Mutational analysis of a minibinder against a DUF5666 domain-containing protein

Target, a DUF5666 domain-containing protein from Planctomycetota: MKKCFVSGAFIAGIFTTGAILPAAASAKDKIVGTVSSLDESTGAITIIDNLVQVDASTATIKVKGVDNAILSDIQEGDIIKITGSADDSGVIEAIRIKDPVKLNKKYDGKITGKTEKVNTSKDTFLIMGQPVDAGNLPGVIMGGRTISFDTMRSGVSVDVYVTAKDSQLVAKKMIIRSESCNFCH

Starting binder, 64 residues: QINFENMTPEELEKIADYYDDLIVKYIAKLEGASPEEIEEIEKYLAEADEMDDYLDDLELAKEQ

In silico complex, binder last:
């Protein structure tokens, strides 16, 4: 039981946890968070205590149990996963939204993408155009080891789990994804 | 051994739903977990999340 705690549930998934097999599908940036506000007429959504702005006007909407879902099928308070990228102003241009998803209650959001504008002196970075405070991050997980955020560089693919605090996204957990190497070229 | 690239969007959606249900299950297990169990459950949760993200990307690629 202990060794095989989830192995029976992951028989189909064991083979696919390597990024090599998923290489046929381009990995896309994603953000998970709770809907704070939604304007159906413009497609504007905010998530994570209104800290993240999303343009969903052209997004494909997937709502569990709803055929041909549209933006009005999403409600404030839903936890959603948004696939997309940020524009120059930091607004996320959504291409797909999945509703509902689940997130560990310890966190207000999860962002998957490449680090940008890493500043190890101020302990800040951007991910999906969102500024994130890493000052309270205990470390960065890489392959089961923990390294210092002081070694982080831009362009590293990560999962970062955040909380909303004092109108800022604050990193609480950060994991380097298998296809990233912050010490490689 | 499963080849996801040959699956239809409907088949991929069903597999993604399976991983969504696993994620719900693991989050629920965290509420009663000991410190040792939390670390192991969070590892499996991260693996399920990554698989769910991969399946979403594959489904999106097939829809375009």
């Amino acid at each position: 039981m202990k060794k095989c705690f989830v192995s029976g549930a992951f028989i189909a998934g064991i083979f696919t946890t390597g990024a090599i097999l998923p290489a046929a599908a381009s990995a896309k940036d994603k953000i998970v968070g709770t809907v704070s506000s939604l304007d159906e007429s413009t497609g504007a959504i905010t998530i994570i205590d209104n800290l993240v702005q999303v343009d969903a006007s052209t997004a494909t909407i997937k709502v569990k149990g709803v055929d041909n879902a549209i933006l009005s099928d999403i409600q404030e308070g839903d936890i959603i996963k948004i696939t997309g990228s940020a524009d120059d102003s930091g607004v996320i241009e959504a291409i797909r939204i999945k509703d509902p998803v689940k997130l560990n209650k310890k966190y207000d959001g999860k962002i998957t993408g490449k680090t940008e504008k890493v500043n190890t002196s101020k302990d800040t970075f951007l991910i999906m155009g969102q500024p994130v405070d890493a000052g309270n991050l205990p470390g960065v997980i890489m392959g089961g080891r923990t390294i210092s955020f002081d070694t982080m560089r831009s362009g590293v693919s990560v999962d970062v789990y955040v909380t909303a605090k004092d109108s800022q996204l604050v990193a609480k957990k950060m994991i380097i994804r298998s296809e990233s190497c912050n010490f490689c070229h | 051994q499963i080849n996801f690239e040959n699956m239809t969007p409907e088949e991929l959606e069903k597999i993604a739903d399976y991983y969504d249900d696993l994620i719900v299950k693991y989050i629920a297990k965290l509420e009663g977990a000991s410190p040792e169990e939390i670390e192991e459950i969070e590892k499996y949760l991260a693996e399920a999340d990554e698989m769910d993200d991969y399946l979403d990307d594959l489904e999106l690629a097939k829809e375009q």

The target site comprised lysine-rich strands and loops beside a largely nonpolar helical segment (Ile20 to Ser26). The acidic binder met it with two helices, mostly helix 2. All structures and effects reported here were computed, and none was measured. Each design was made from, and compared with, the best one so far, called the reference.

1. Y18K replaced a tyrosine in binder helix 1 that had no stable target contact. Predicted binding held, and the starting design remained the reference. The binder shifted on the target, but Lys18 found no lasting partner either, which suggested that this position contributed little here.

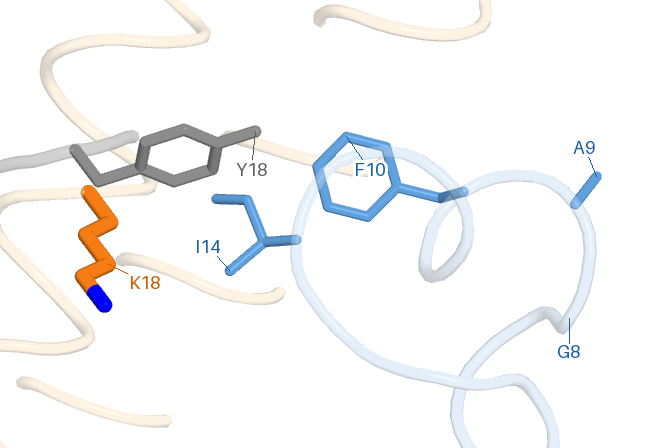
Y18K near target Phe10 and Ile14, with the old side chain gray, the new one orange and target residues blue. Each close-up shows one of several predicted models, with close polar atoms joined by dashes; the text goes by what most predictions agree on, which may be fewer bonds.

2. M51I/Y54R altered helix 2, where Met51 had no stable contact and Tyr54 lay against target Pro22. When the pair was modeled, the complex was greatly destabilized, and both mutations were dropped. No reliable binding arrangement emerged. Arginine may have suited the nonpolar segment poorly, or the branched isoleucine may have disturbed the helix.

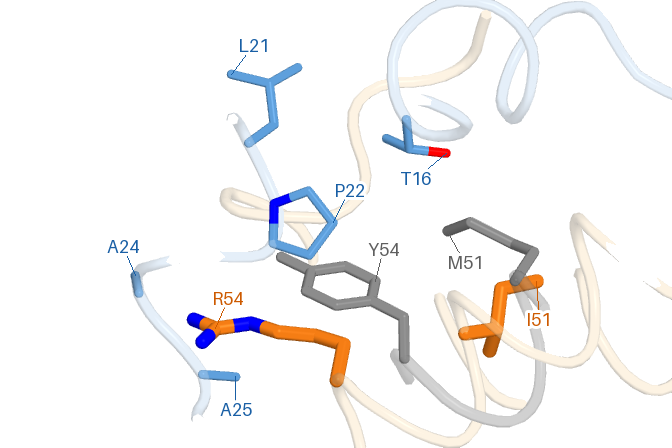
M51I/Y54R overlaid on the reference pose, near target Leu21, Pro22 and Ala24.

3. E50M replaced a helix 2 glutamate that only grazed target Arg177. Predicted binding was improved, and this design became the reference. Met50 packed against that arginine. A flexible, uncharged side chain can lie along an arginine's aliphatic stem, and removing a negative charge near target Asp159 may also have helped.

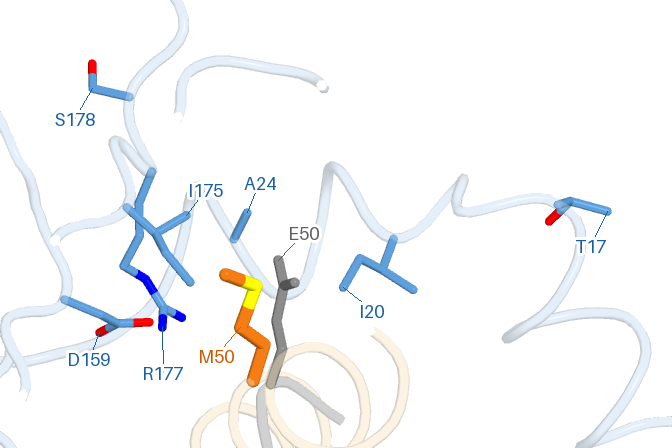
E50M near target Ala24, Asp159, Ile175 and Arg177.

4. I2K/D53E changed Ile2, a loop residue resting on target Ile14, and Asp53 in helix 2. The aspartate packed on target Lys30 and formed salt bridges with Lys81, Lys110 and Arg177, despite the like charge of nearby Asp159. Predicted binding worsened sharply, and the pair was discarded. The binder moved, Lys2 had no stable contact, and Glu53 kept only the packing on target Lys30. The longer acid probably fitted the basic cluster poorly, although its effect was not isolated.

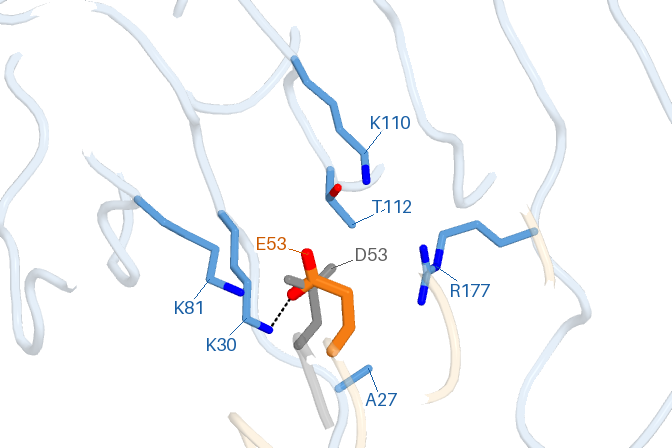
D53E near target Lys30, Lys81, Lys110 and Arg177.

5. I2L changed only the loop isoleucine that rested on target Ile14. The modeled complex was about as stable as the reference, which was retained. In a shifted pose, Leu2 merely brushed target Gly18 and Ile20, and binder Tyr18 and Tyr19 left target Ile11 and Phe15. These nonpolar contacts appeared dispensable, which pointed tentatively to D53E as the costlier mutation in design 4.

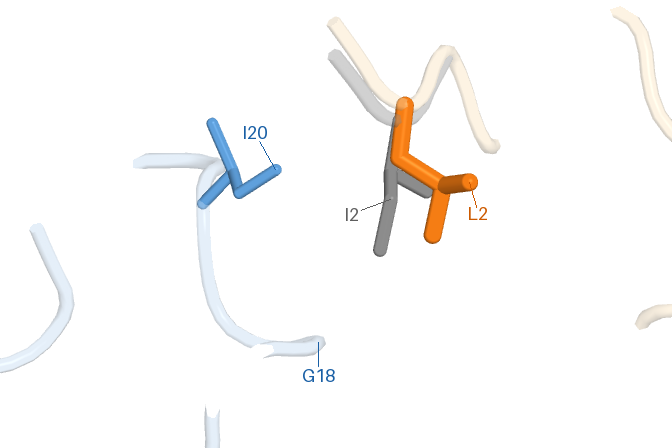
I2L near target Gly18 and Ile20, with the reference overlaid on the new pose.

6. M50Q placed an amide where methionine packed on target Arg177. Predicted binding was preserved, and Met50 stayed in the reference. Gln50 kept the packing and hydrogen-bonded to target Asp159, while binder Asp17 lost a salt bridge to target Lys64. The position seemed to favor a flexible, neutral side chain, whether polar or not.

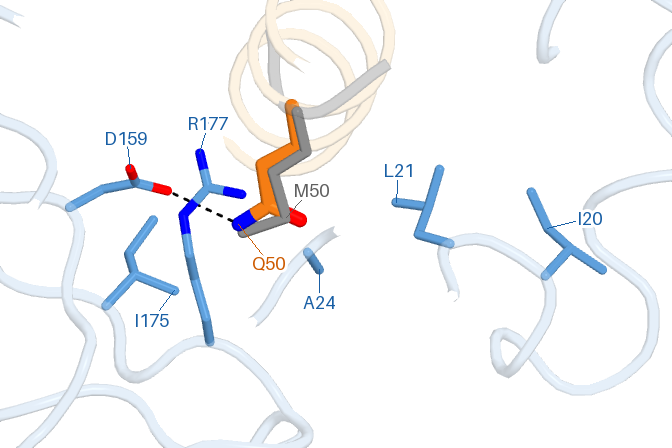
M50Q near target Ala24, Asp159 and Arg177.

7. Q1I/M50Y changed the terminal Gln1, which had no stable contact, and the methionine on target Arg177. Predicted binding worsened, and neither mutation was kept. Ile1 found no partner, whereas Tyr50 packed on target Leu21, Arg177 and Phe183. Binder Tyr54 slid from target Ala23 to Pro22, and binder Glu42 lost its hydrogen bond to target Asn104. The rigid ring may have displaced neighboring contacts, though a contribution from Q1I was not excluded.

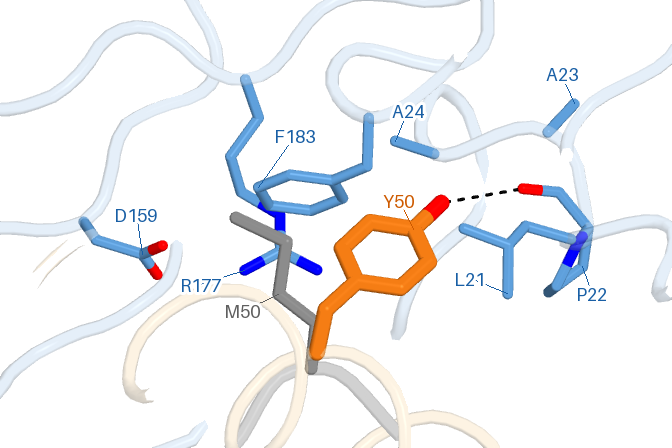
M50Y near target Leu21, Arg177 and Phe183.

8. D49G/L60F altered two helix 2 residues: Asp49 formed a salt bridge with target Lys110, and Leu60 nestled against target Lys28, Ile95 and Arg96. In the model, the complex was severely destabilized, and the pair was rejected. The binder could not be placed with confidence. Glycine removes the charge and tends to weaken helices, while phenylalanine may have been too large; either could have been responsible.

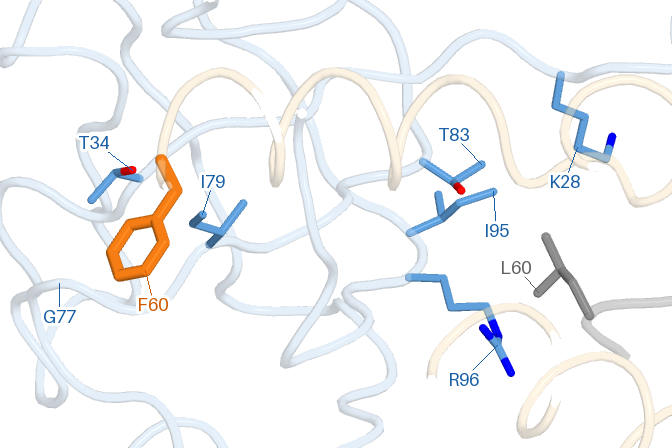
L60F overlaid on the reference pose, near target Lys28, Ile95 and Arg96.

9. M7F/E63K changed Met7, a loop residue without stable contacts, and Glu63, which paired with target Lys62 and Arg96 at the end of helix 2. Predicted binding was heavily impaired, so the reference stood. Neither new residue engaged the target, and the binder shifted, taking Met50 off target Arg177. Reversing the charge opposite two basic residues was the likelier cause.

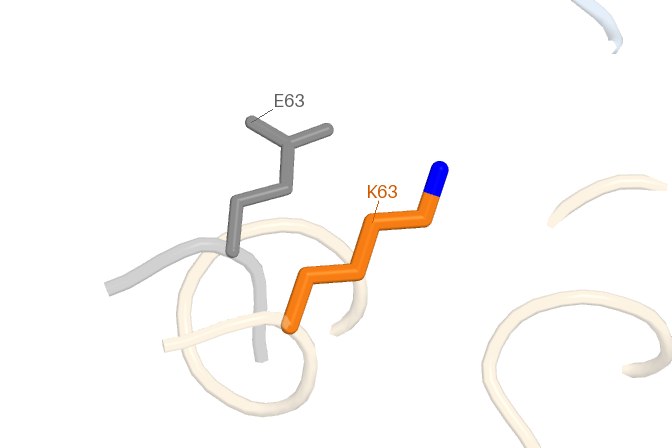
E63K with the reference overlaid on the new pose and no target residue close enough to be drawn.

10. Y54L/E59R replaced the helix 2 residues Tyr54, now against target Ala23, and Glu59, which formed a salt bridge with target Arg96. Predicted binding declined, and both mutations were discarded. In an altered pose, Leu54 packed on target Leu21, while Arg59 sat close to target Arg96 and Lys98. Repulsion between these positive charges was a plausible cause, but the loss of the tyrosine ring may also have mattered.

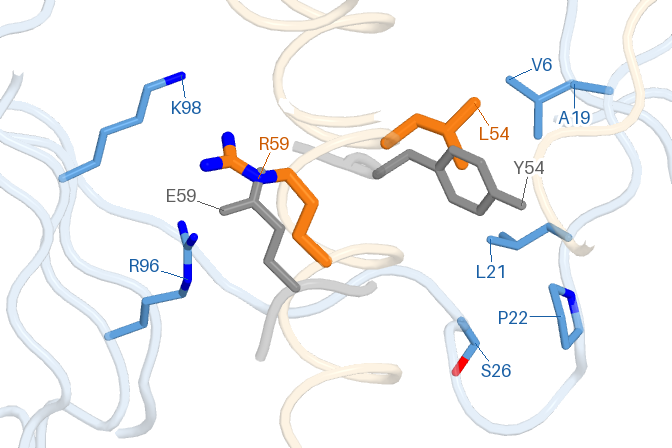
Y54L/E59R near target Leu21, Pro22, Arg96 and Lys98.

11. D52S shortened a helix 2 aspartate that, in this reference, only just reached target Lys81 and Lys98. When it was modeled, the complex was stabilized, and the design became the reference. Ser52 hydrogen-bonded to target Lys81. Binder Asp56 gained packing on target Lys98, and binder Asp21 replaced Asp17 as the partner of target Lys64. Removing a poorly paired charge may have eased crowding among the binder's acids.

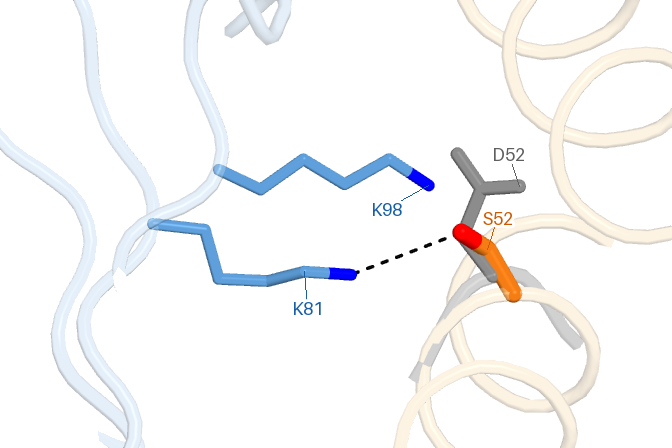
D52S near target Lys81 and Lys98.

12. D56Y/D57Y replaced adjacent aspartates in helix 2. Asp56 formed salt bridges with target Lys81 and Lys98, while Asp57 paired with target Lys30 and hydrogen-bonded to the backbone of target Lys28. Predicted binding fell steeply, and the pair was dropped. No dependable pose was obtained. Exchanging both acids for bulky rings presumably removed too much charge pairing, but their separate effects were unresolved.

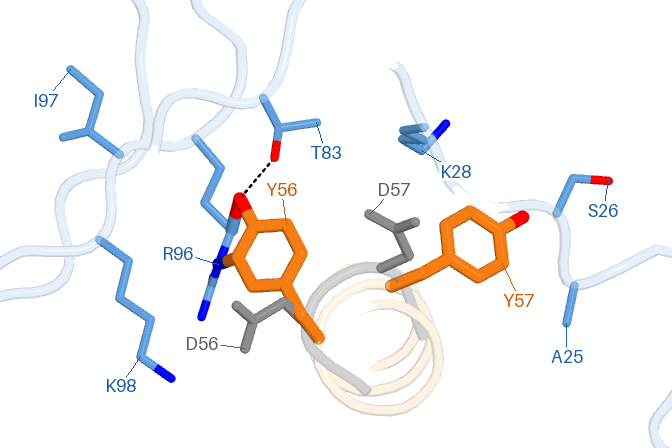
D56Y/D57Y near target Lys28, Arg96 and Lys98.

13. D56N neutralized the aspartate between target Lys81 and Lys98 with little change in size. The modeled complex was destabilized, and Asp56 was retained. Asn56 hydrogen-bonded to target Lys81 and made a backbone hydrogen bond with target Arg96. These bonds apparently did not make up for the lost salt bridges.

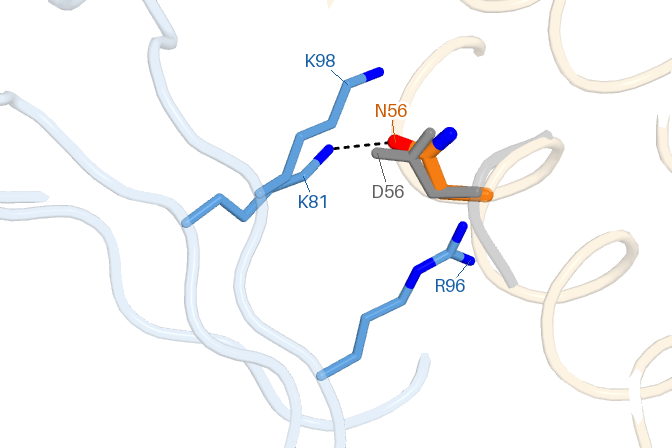
D56N near target Lys81, Arg96 and Lys98.

14. D57R/E63S changed Asp57, which held target Lys28 and Lys30, and Glu63, which paired with target Lys62 and Arg96. Predicted binding was greatly impaired, and neither mutation was carried forward. The binder had no well-defined placement. Removing two acids and adding a positive charge probably conflicted with this basic surface, although neither change was tested alone.

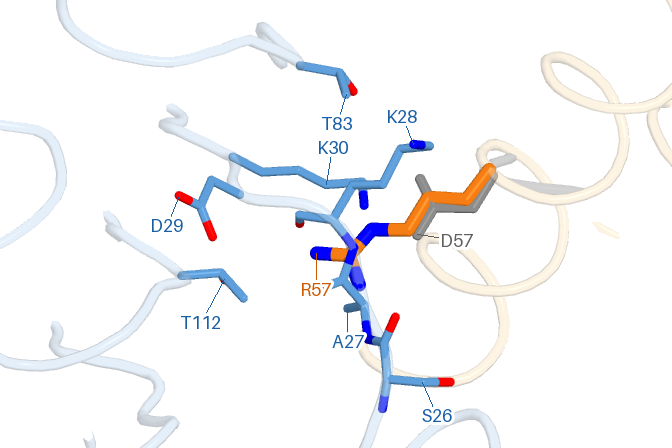
D57R overlaid on the reference pose, near target Lys28, Asp29 and Lys30.

15. A46H/D49E enlarged two helix 2 residues: Ala46, in marginal contact with target Ile175, and Asp49, paired with target Lys110. Predicted binding improved, and this design became the reference. With the pose shifted, His46 packed on target Ile175 and Asp159 and hydrogen-bonded to the latter. Glu49 kept the salt bridge and added a hydrogen bond to target Tyr161. Both longer side chains seemed to reach previously unused partners, so neither could be credited alone.

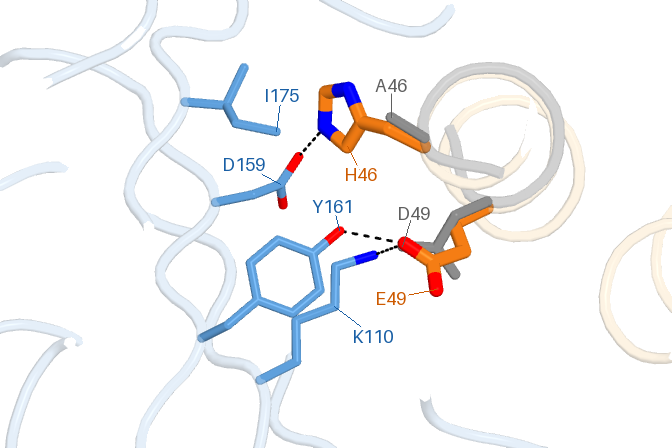
A46H/D49E near target Lys110, Asp159, Tyr161 and Ile175.

16. D56W put a large ring in place of the aspartate paired with target Lys81 and Lys98. The stability of the modeled complex was essentially unaffected, and the reference was kept. The binder shifted, and Trp56 lay across target Lys62, Lys81, Arg96, Ile97 and Lys98, with a hydrogen bond to Thr83. Broad packing apparently compensated for the lost charge as asparagine could not. This suggested that the loss of Asp57 had mattered in design 12.

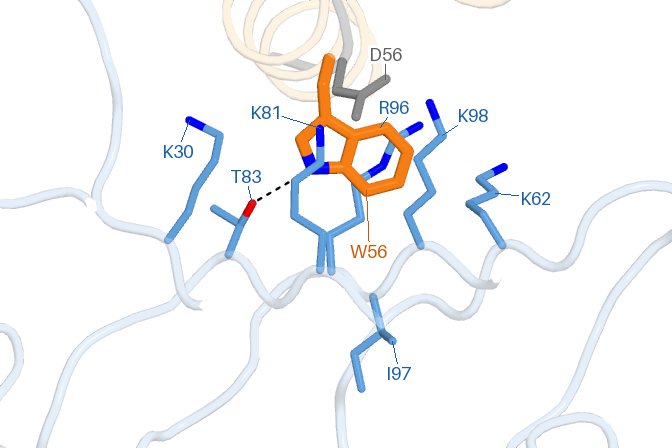
D56W near target Lys62, Lys81, Thr83, Arg96 and Lys98.

17. M7F/I15L changed the loop residue Met7 and Ile15 in helix 1, neither of which had a stable target contact. Predicted binding was preserved, and the reference did not change. Leu15 packed on target Ile11, Phe7 remained unpartnered, and binder His46 lost its packing on target Asp159. Tolerance of M7F here supported E63K as the main liability in design 9.

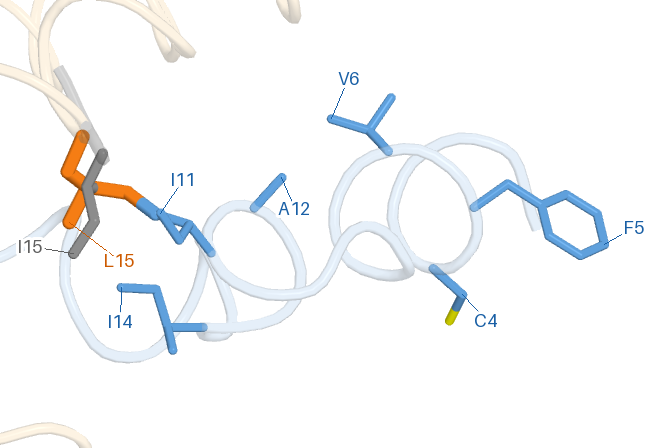
I15L near target Ile11, Ala12 and Ile14.

Design 15 was the best overall. It carried A46H/D49E/E50M/D52S and was predicted to bind far better than the starting design, with a confidently modeled interface.

Final binder: QINFENMTPEELEKIADYYDDLIVKYIAKLEGASPEEIEEIEKYLHEAEMMSDYLDDLELAKEQ

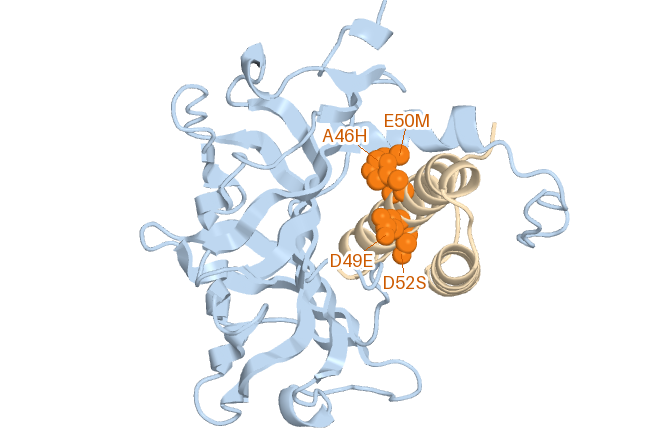
The final complex, with the target pale blue, the binder pale orange and side chains that differ from the start shown as orange spheres.

The predictions favored an acidic helix 2 laid across the target's basic strands. Binder Glu49 met target Lys110, Asp53 met Lys81, Lys110 and Arg177, Asp57 met Lys30, and Glu63 met Lys62 and Arg96. Position 56 favored aspartate between target Lys81 and Lys98, with tryptophan an equal alternative. Binder Tyr54 covered target Pro22 and Ala23, and binder Leu60 packed by target Ile95. Unmutated contacts completed the interface: binder Asp20, Glu31 and Glu42 paired with target lysines, while binder Val24 and Ile27 rested on the target loop around Lys102.

Not every position favored an acid. The models preferred methionine or glutamine at 50, against target Arg177, serine at 52, beside target Lys81, and histidine at 46 together with Glu49, near target Asp159 and Tyr161. Extra nonpolar contact from the binder's N-terminal region brought no predicted gain. The predictions argued against asparagine at 56 and, on evidence from paired mutations only, against positive charges at 54, 57, 59 and 63, glycine at 49, a longer acid at 53, and aromatic rings at 50, 57 and 60.